# Designing a nanobody against a putative nucleic-acid-binding protein from Sphingomonas

Target sequence: MRSVDTNVVLRLIVADDKAQVREVQTLLQNEVLHVSLTVLIEVEWVLRSAYGWRRERTAEVLTVLTDLDGLDVEEAAMVRWAAGRLAEGADFADMIHLVAARHMSGFVTFDRSLARGAGEDAPLPVETLGVS

Starting nanobody (VHH): QVQLQESGGGLVQAGGSLRLSCAASGSVSSFVTWTWYRQAPGKQREWVATMAIVGVPFYASSVEGRFTLSRDNAKNTVYLQMNSLKPEDTAVYYCNLLQGDDDYWGQGTQVTVSS

This is the structural model for those sequences.
């Protein structure tokens, strides 16, 4: 099983380079591809910033990726949680930071919006530092 | 080999709806990309909508919110639901399937939107 970069994952989603799409299709026919948390952060950012995708569509894609035949997505269940938070208005990268740290005793931030974005089902306790 | 057949085109009044179908026959992989294009007389072929391997569709800005692309994998068919049609949507609509090294095209289906 080999891990793939952001551009490989993007060809599954946007198909804007026929030659690269064909290569990725061949990979999927022959092996399972691993997708890391950090690649998913970049995928979300590229879809939003370069392709102008709305958060609802981006969240739907991230969710579908976790169940796609031929992909092994790191922390698939927690990525689905993070995609749901994205659809509700949270920053996806912030949610993935919580996923990556979920086995720790807590997460510390200066950003009130991160804690609000995570909601009641956050994978670990979140503490917001600083003054009101 | 794969062969594509578009259907569902026709004449409709502005504000109306049509549903286009593109059915593939032959050996169709699970890992394919479906794209709709259109071409009006005297114009270049224009991208309309794509459903890549992930299966979440996306659209040209001119049709976003009005057109919906969906697929039925059991029938190897994609559908383009076209709502709130405008005269500028008048074109021949072409279905494209990208599978491996092969790029398959249908013959097209005419959509005409009258004012």
């Amino acid at each position: 099983m080999r891990s793939v970069d952001t551009n490989v994952v993007l060809r599954l989603i946007v198909a804007d380079d026929k030659a690269q799409v064909r290569e990725v299709q061949t990979l999927l026919q022959n092996e399972v591809l691993h997708v890391s948390l950090t690649v998913l952060i970049e995928v979300e950012w590229v879809l939003r910033s370069a392709y102008g995708w709305r958060r609802e569509r981006t969240a739907e894609v991230l969710t579908v990726l976790t169940d796609l035949d031929g992909l092994d997505v790191e922390e698939a269940a927690m990525v689905r949680w993070a995609a749901g938070r994205l659809a509700e208005g949270a920053d996806f990268a912030d949610m993935i930071h919580l996923v990556a740290a979920r086995h720790m005793s807590g997460f510390v931030t200066f950003d009130r919006s991160l804690a609000r974005g995570a909601g009641e089902d956050a994978p670990l306790p979140v503490e917001t530092l600083g003054v009101s | 080999q794969v062969q594509l057949q578009e259907s569902g085109g026709g004449l409709v009044q502005a504000g109306g709806s049509l549903r286009l179908s593109c059915a593939a026959s032959g050996s169709v992989s699970s890992f394919v990309t479906w794209t709709w294009y259109r071409q009006a007389p005297g114009k270049q072929r224009e991208w309309v909508a794509t459903m890549a391997i992930v299966g979440v569709p996306f659209y040209a800005s001119s049709v976003e919110g009005r057109f919906t692309l969906s697929r039925d994998n059991a029938k190897n068919t994609v559908y383009l639901q076209m709502n709130s049609l405008k005269p500028e949507d008048t074109a021949v609509y072409y279905c494209n399937l990208l599978q491996g090294d092969d790029d398959y095209w249908g013959q097209g289906t005419q959509v005409t939107v009258s004012s």

The site on the Sphingomonas protein combined a hydrophobic patch (L12, I13, V14, V61, V64 and L65), bordered by W53 and R57, with a more polar helical face carrying K18, R22, Q25 and Q29. The nanobody's CDR2 lay on the patch, CDR3 ran along the polar face, and CDR1 sat near target L28 and Q29. Residues are numbered sequentially along each chain, not by an antibody scheme, and all substitutions are in the binder.

All structures and binding effects described here were computed, and none was measured. Each variant was built on the best design so far and compared with it.

## CDR3 and the polar helix

The first variant was Q99D, at a CDR3 glutamine that only grazed target Q25. The substitution was predicted to be neutral and was not kept. The aspartate lay near target Q25 and Q29 without engaging either firmly. Elsewhere, binder P57 gained a backbone hydrogen bond to target R57 and binder D103 a salt bridge to target R22, but some CDR1 and CDR2 packing was lost.

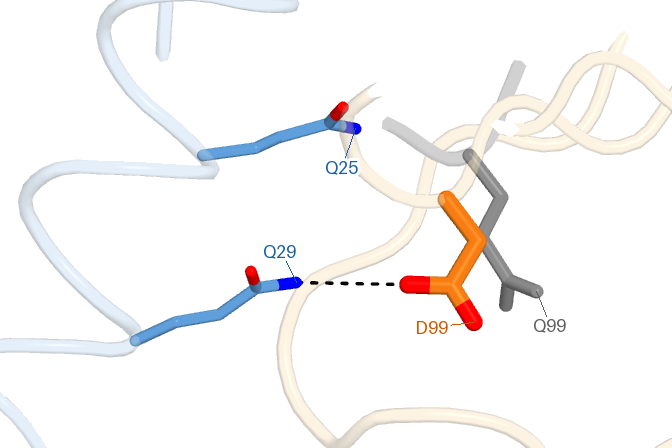
Q99D near target Q25 and Q29, with the old side chain in gray, the new one in orange and target residues in blue. Dashes in these pictures mark polar contacts in a single prediction; the text follows the consensus of the predictions, so the two can differ.

D103K reversed the charge of a residue that formed a salt bridge with target K18. Computed binding went down sharply, and the aspartate stayed. The complex could not be modelled with confidence, but a lysine facing target K18 and R22 would be expected to replace attraction with repulsion.

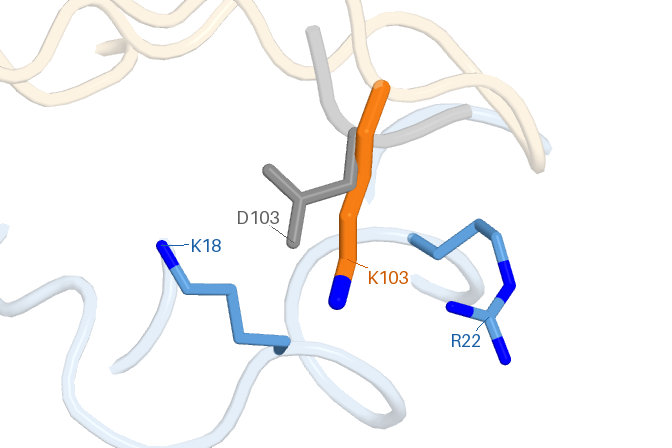
D103K with target K18 and R22.

## CDR2 and the hydrophobic patch

T33S + V54I + F58A altered three packing residues. Binder T33 rested on target A15, and F58 on target V14, W53 and R57. Binder V54 made a backbone hydrogen bond with target L12 and packed against L12, I13, V61, V64 and L65. Predicted affinity decreased, and the set was discarded. No reliable pose emerged, and the loss could not be assigned to any one substitution.

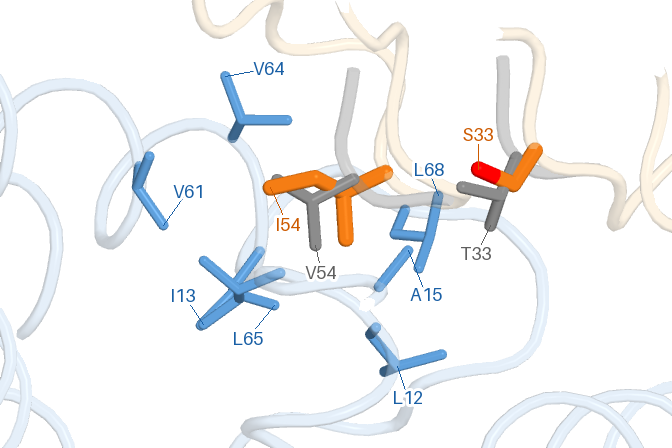
V54I and T33S with target L12, I13, A15, V61, V64, L65 and L68.

Y59R replaced a tyrosine that lay just within reach of target R57. It was predicted to be deleterious and was dropped. Placing one arginine near another may have been unfavorable, although the modelled complex was too uncertain to show this.

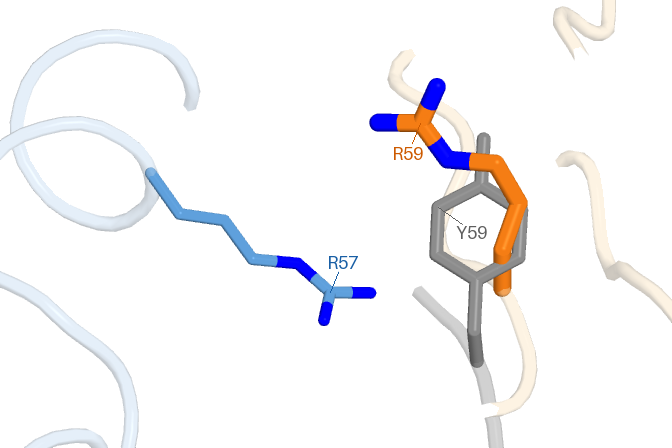
Y59R beside target R57.

F58E put an acid in place of the ring that packed on target V14, W53 and R57. Computed binding went up, and this variant became the best design so far. The glutamate made only slight contact with target R57. The binder's P57 backbone bonded to that arginine and its D103 reached target R22, while binder F31, T33 and V56 each lost some packing.

A negative charge near R57 may have helped, but no salt bridge from E58 was seen. The same gains at P57 and D103 had also accompanied the neutral Q99D variant, so the contacts did not fully explain the result.

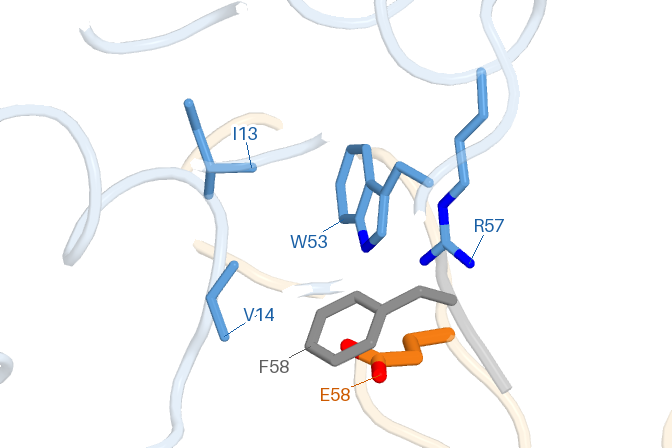
F58E with target I13, V14, W53 and R57.

## CDR3 and its neighbors at Q25

Q99D was tried again, now alongside E58, where the glutamine brushed target Q25 and Q29. Predicted affinity increased, and D99 was carried forward. This time the aspartate formed a hydrogen bond with target Q29, whose amide can donate to a carboxylate. That bond probably accounted for the difference from the earlier attempt, suggesting that the value of a substitution depended on the rest of the interface.

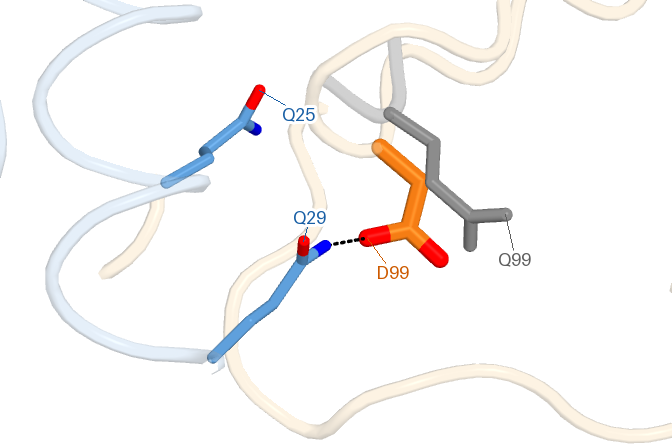
Q99D in the E58 background, with target Q25 and Q29.

I53V + E58F + D99Q shortened a CDR2 side chain and reverted both accepted substitutions. Binder I53 had packed on target L12 and Q25 and shared a backbone hydrogen bond with L12. E58 had lightly touched target V14, A15 and R57, and D99 had bonded to target Q29. The combination was predicted to be deleterious and was not adopted.

The valine kept the isoleucine's contacts and added target L68, and the phenylalanine packed on target V14 and W53 again. However, the bond from position 99 disappeared, as did the backbone bonds from binder P57 and G100, despite new contacts in CDR1. The reversions could have explained the decline, leaving the effect of I53V unresolved.

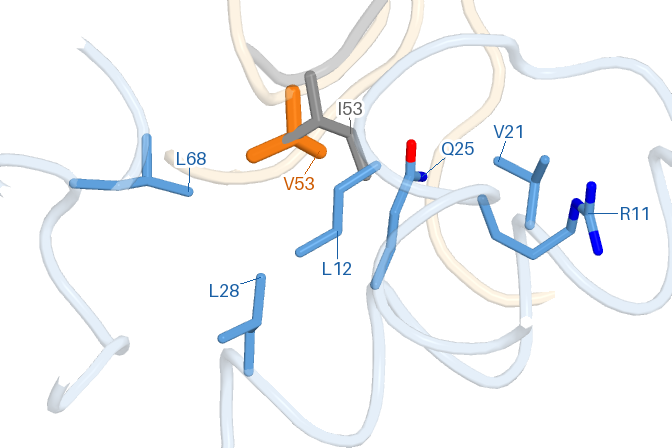
I53V with target L12, V21, Q25, L28 and L68.

G100D added a side chain to a glycine whose backbone hydrogen-bonded to target Q25. Computed binding fell steeply, so glycine was retained. The aspartate preserved that bond, added another to target T26 and packed on Q29, but binder D99 lost its own bond to Q29. The loop may have needed glycine's conformational freedom, or may have tolerated another acid poorly. Extra contacts alone were no guide to the outcome.

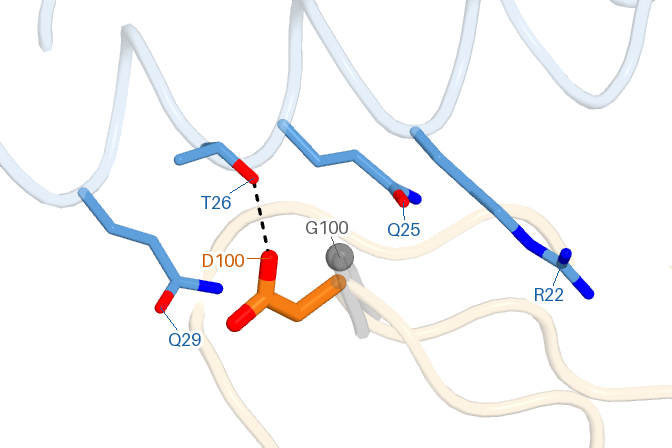
G100D with target R22, Q25, T26 and Q29.

D103N removed the charge from a residue that by then formed salt bridges with target K18 and R22. Predicted affinity decreased, and the variant was set aside. Asparagine, though nearly the same shape as aspartate, held no stable contact with the target. Together with D103K, this pointed to negative charge as the useful property here.

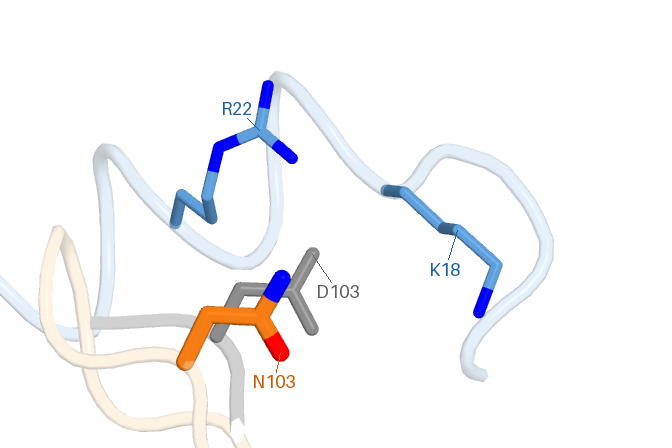
D103N with target K18 and R22.

L98W enlarged a leucine that packed on target K18, V21 and R22 and bonded to Q25 through its backbone. The substitution was predicted to be strongly deleterious and was rejected. No dependable pose was obtained. The indole ring was plausibly too large for a space that leucine had filled between these helical side chains.

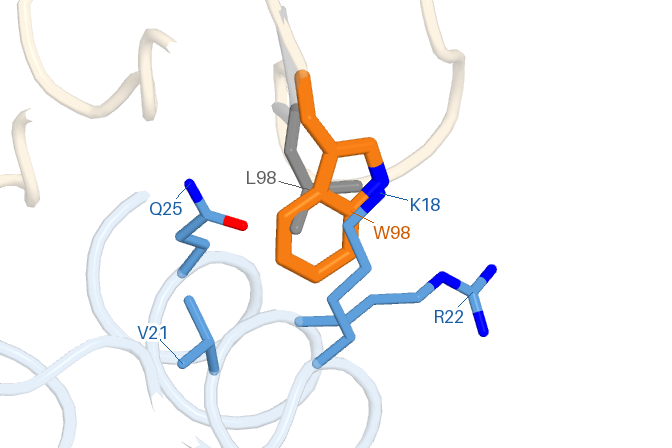
L98W with target K18, V21, R22 and Q25.

## CDR1 and CDR2 across the site

F31Y + V56S + P57T introduced hydroxyl groups into both loops. Binder F31 had packed on target L28, L68, D69 and G70, with a backbone hydrogen bond to Q25. V56 had packed on target V61, and the P57 backbone had bonded to target R57. Computed binding went up, and all three substitutions entered the best design so far.

Y31 kept the bond to Q25, packed on target L28, Q29 and D69, and added a hydrogen bond to the D69 backbone. S56 bonded to the backbone of target I13 and packed on target W53, while T57 preserved the bond to R57. Pairing hydroxyls with exposed backbone groups was a plausible source of the gain, but the individual contributions were not separated.

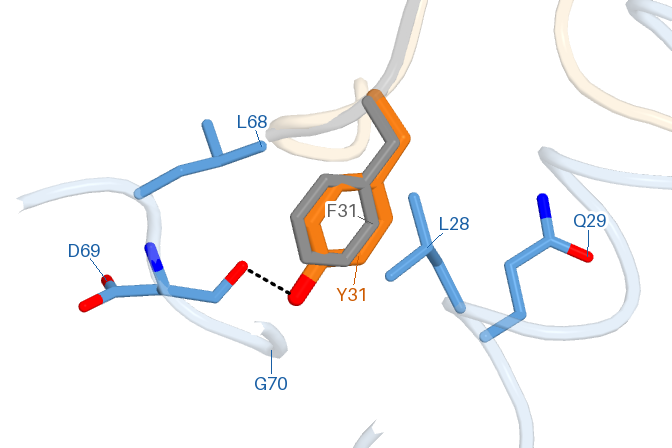
F31Y with target L28, Q29, L68, D69 and G70.

Y31L + G100D + D101F replaced that tyrosine, the glycine bonded to target Q25, and an aspartate in marginal contact with target R22 and T26. Predicted affinity decreased markedly, and none of the three was kept. L31 still packed around target L28 but lacked the bond to the D69 backbone, and its own backbone bond shifted from Q25 to Q29. D100 touched the helix only lightly, F101 found no steady partner, and binder D99 again lost its bond to Q29. G100D had been strongly deleterious in the predictions by itself, so the other two substitutions could not be judged.

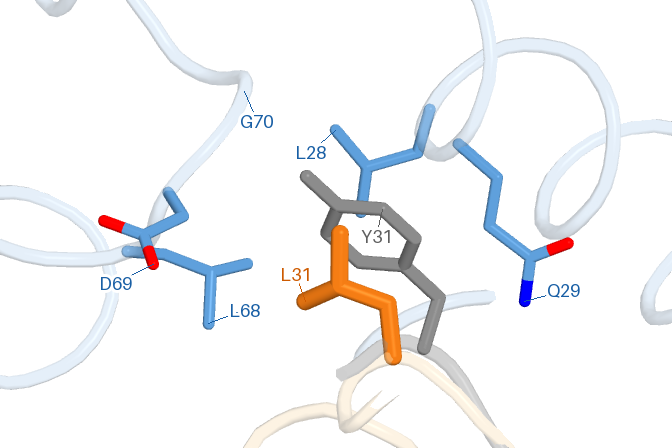
Y31L with target L28, Q29, L68, D69 and G70.

S56G removed the side chain that bonded to the target I13 backbone and packed on target W53. Computed binding dropped substantially, and serine remained. Glycine made only glancing contacts, and binder V54 lost its packing on I13 while gaining some on L65. The serine therefore appeared to help seat CDR2, although the extra flexibility of glycine could also have contributed to the loss.

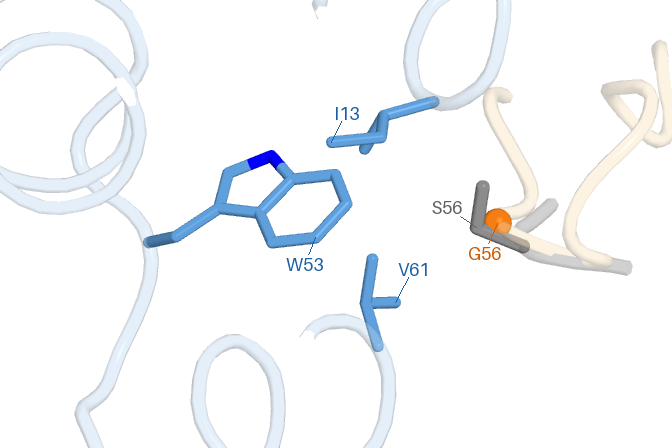
S56G with target I13, W53 and V61.

S30K lengthened a CDR1 residue that had no persistent contact with the target. It was predicted to be neutral and was not carried forward. The lysine packed against target D69 and formed a salt bridge with it. At the edge of the site, the cost of desolvating and ordering a flexible side chain may have cancelled the attraction.

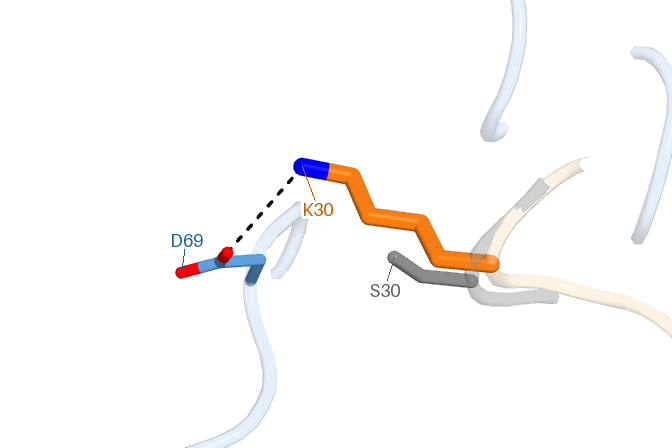
S30K beside target D69.

I53N placed a polar amide where isoleucine had packed on target L12 and Q25 and made a backbone bond with L12. Predicted affinity decreased greatly, so isoleucine was kept. The asparagine retained both interactions with L12 but no longer packed on Q25, and binder Y31 lost its packing on Q29. A new hydrogen bond from binder T33 to Q25 did not compensate. The position probably needed a nonpolar side chain as well as its backbone bond.

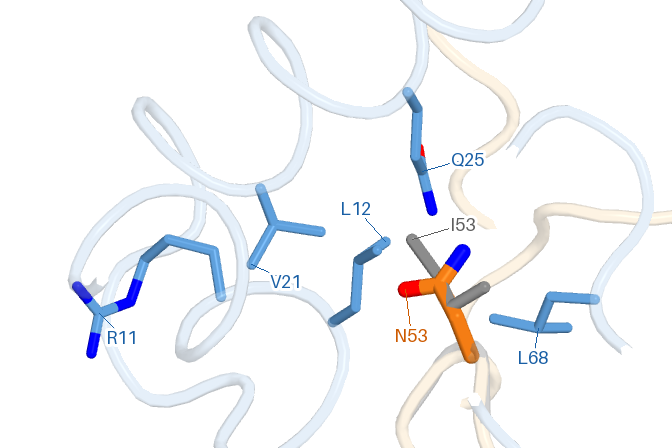
I53N with target L12, V21, Q25 and L68.

## The interface as a whole

The best design overall carried F31Y + V56S + P57T + F58E + Q99D. Its predicted binding was far better than that of the starting nanobody, and its interface was modelled with confidence.

Final sequence: QVQLQESGGGLVQAGGSLRLSCAASGSVSSYVTWTWYRQAPGKQREWVATMAIVGSTEYASSVEGRFTLSRDNAKNTVYLQMNSLKPEDTAVYYCNLLDGDDDYWGQGTQVTVSS

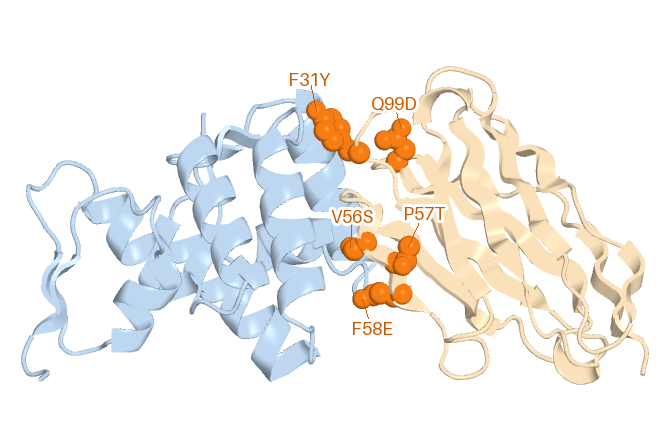
The final complex, with the target in pale blue, the binder in pale orange and the side chains that differ from the start as orange spheres.

On the hydrophobic patch, the predictions favored nonpolar residues at binder positions 53 and 54, with their backbones bonded to target L12. Beside them, they favored serine over glycine at 56, reaching the target I13 backbone, and glutamate over phenylalanine at 58, near target R57. In CDR1, a tyrosine at 31 that packed on target L28 and bonded to the D69 backbone belonged to the preferred combination.

Along the polar helix, the predictions favored leucine at binder position 98, glycine at 100, and aspartates at 99 and 103, the former bonded to target Q29 and the latter paired with K18 and R22. Target Q25 was a shared anchor for the backbones of binder residues 31, 98 and 100. The changes to avoid, by these predictions, were a bulky ring at 98, an aspartate at 100, a neutral or positive residue at 103, a polar amide at 53, glycine at 56 and arginine at 59.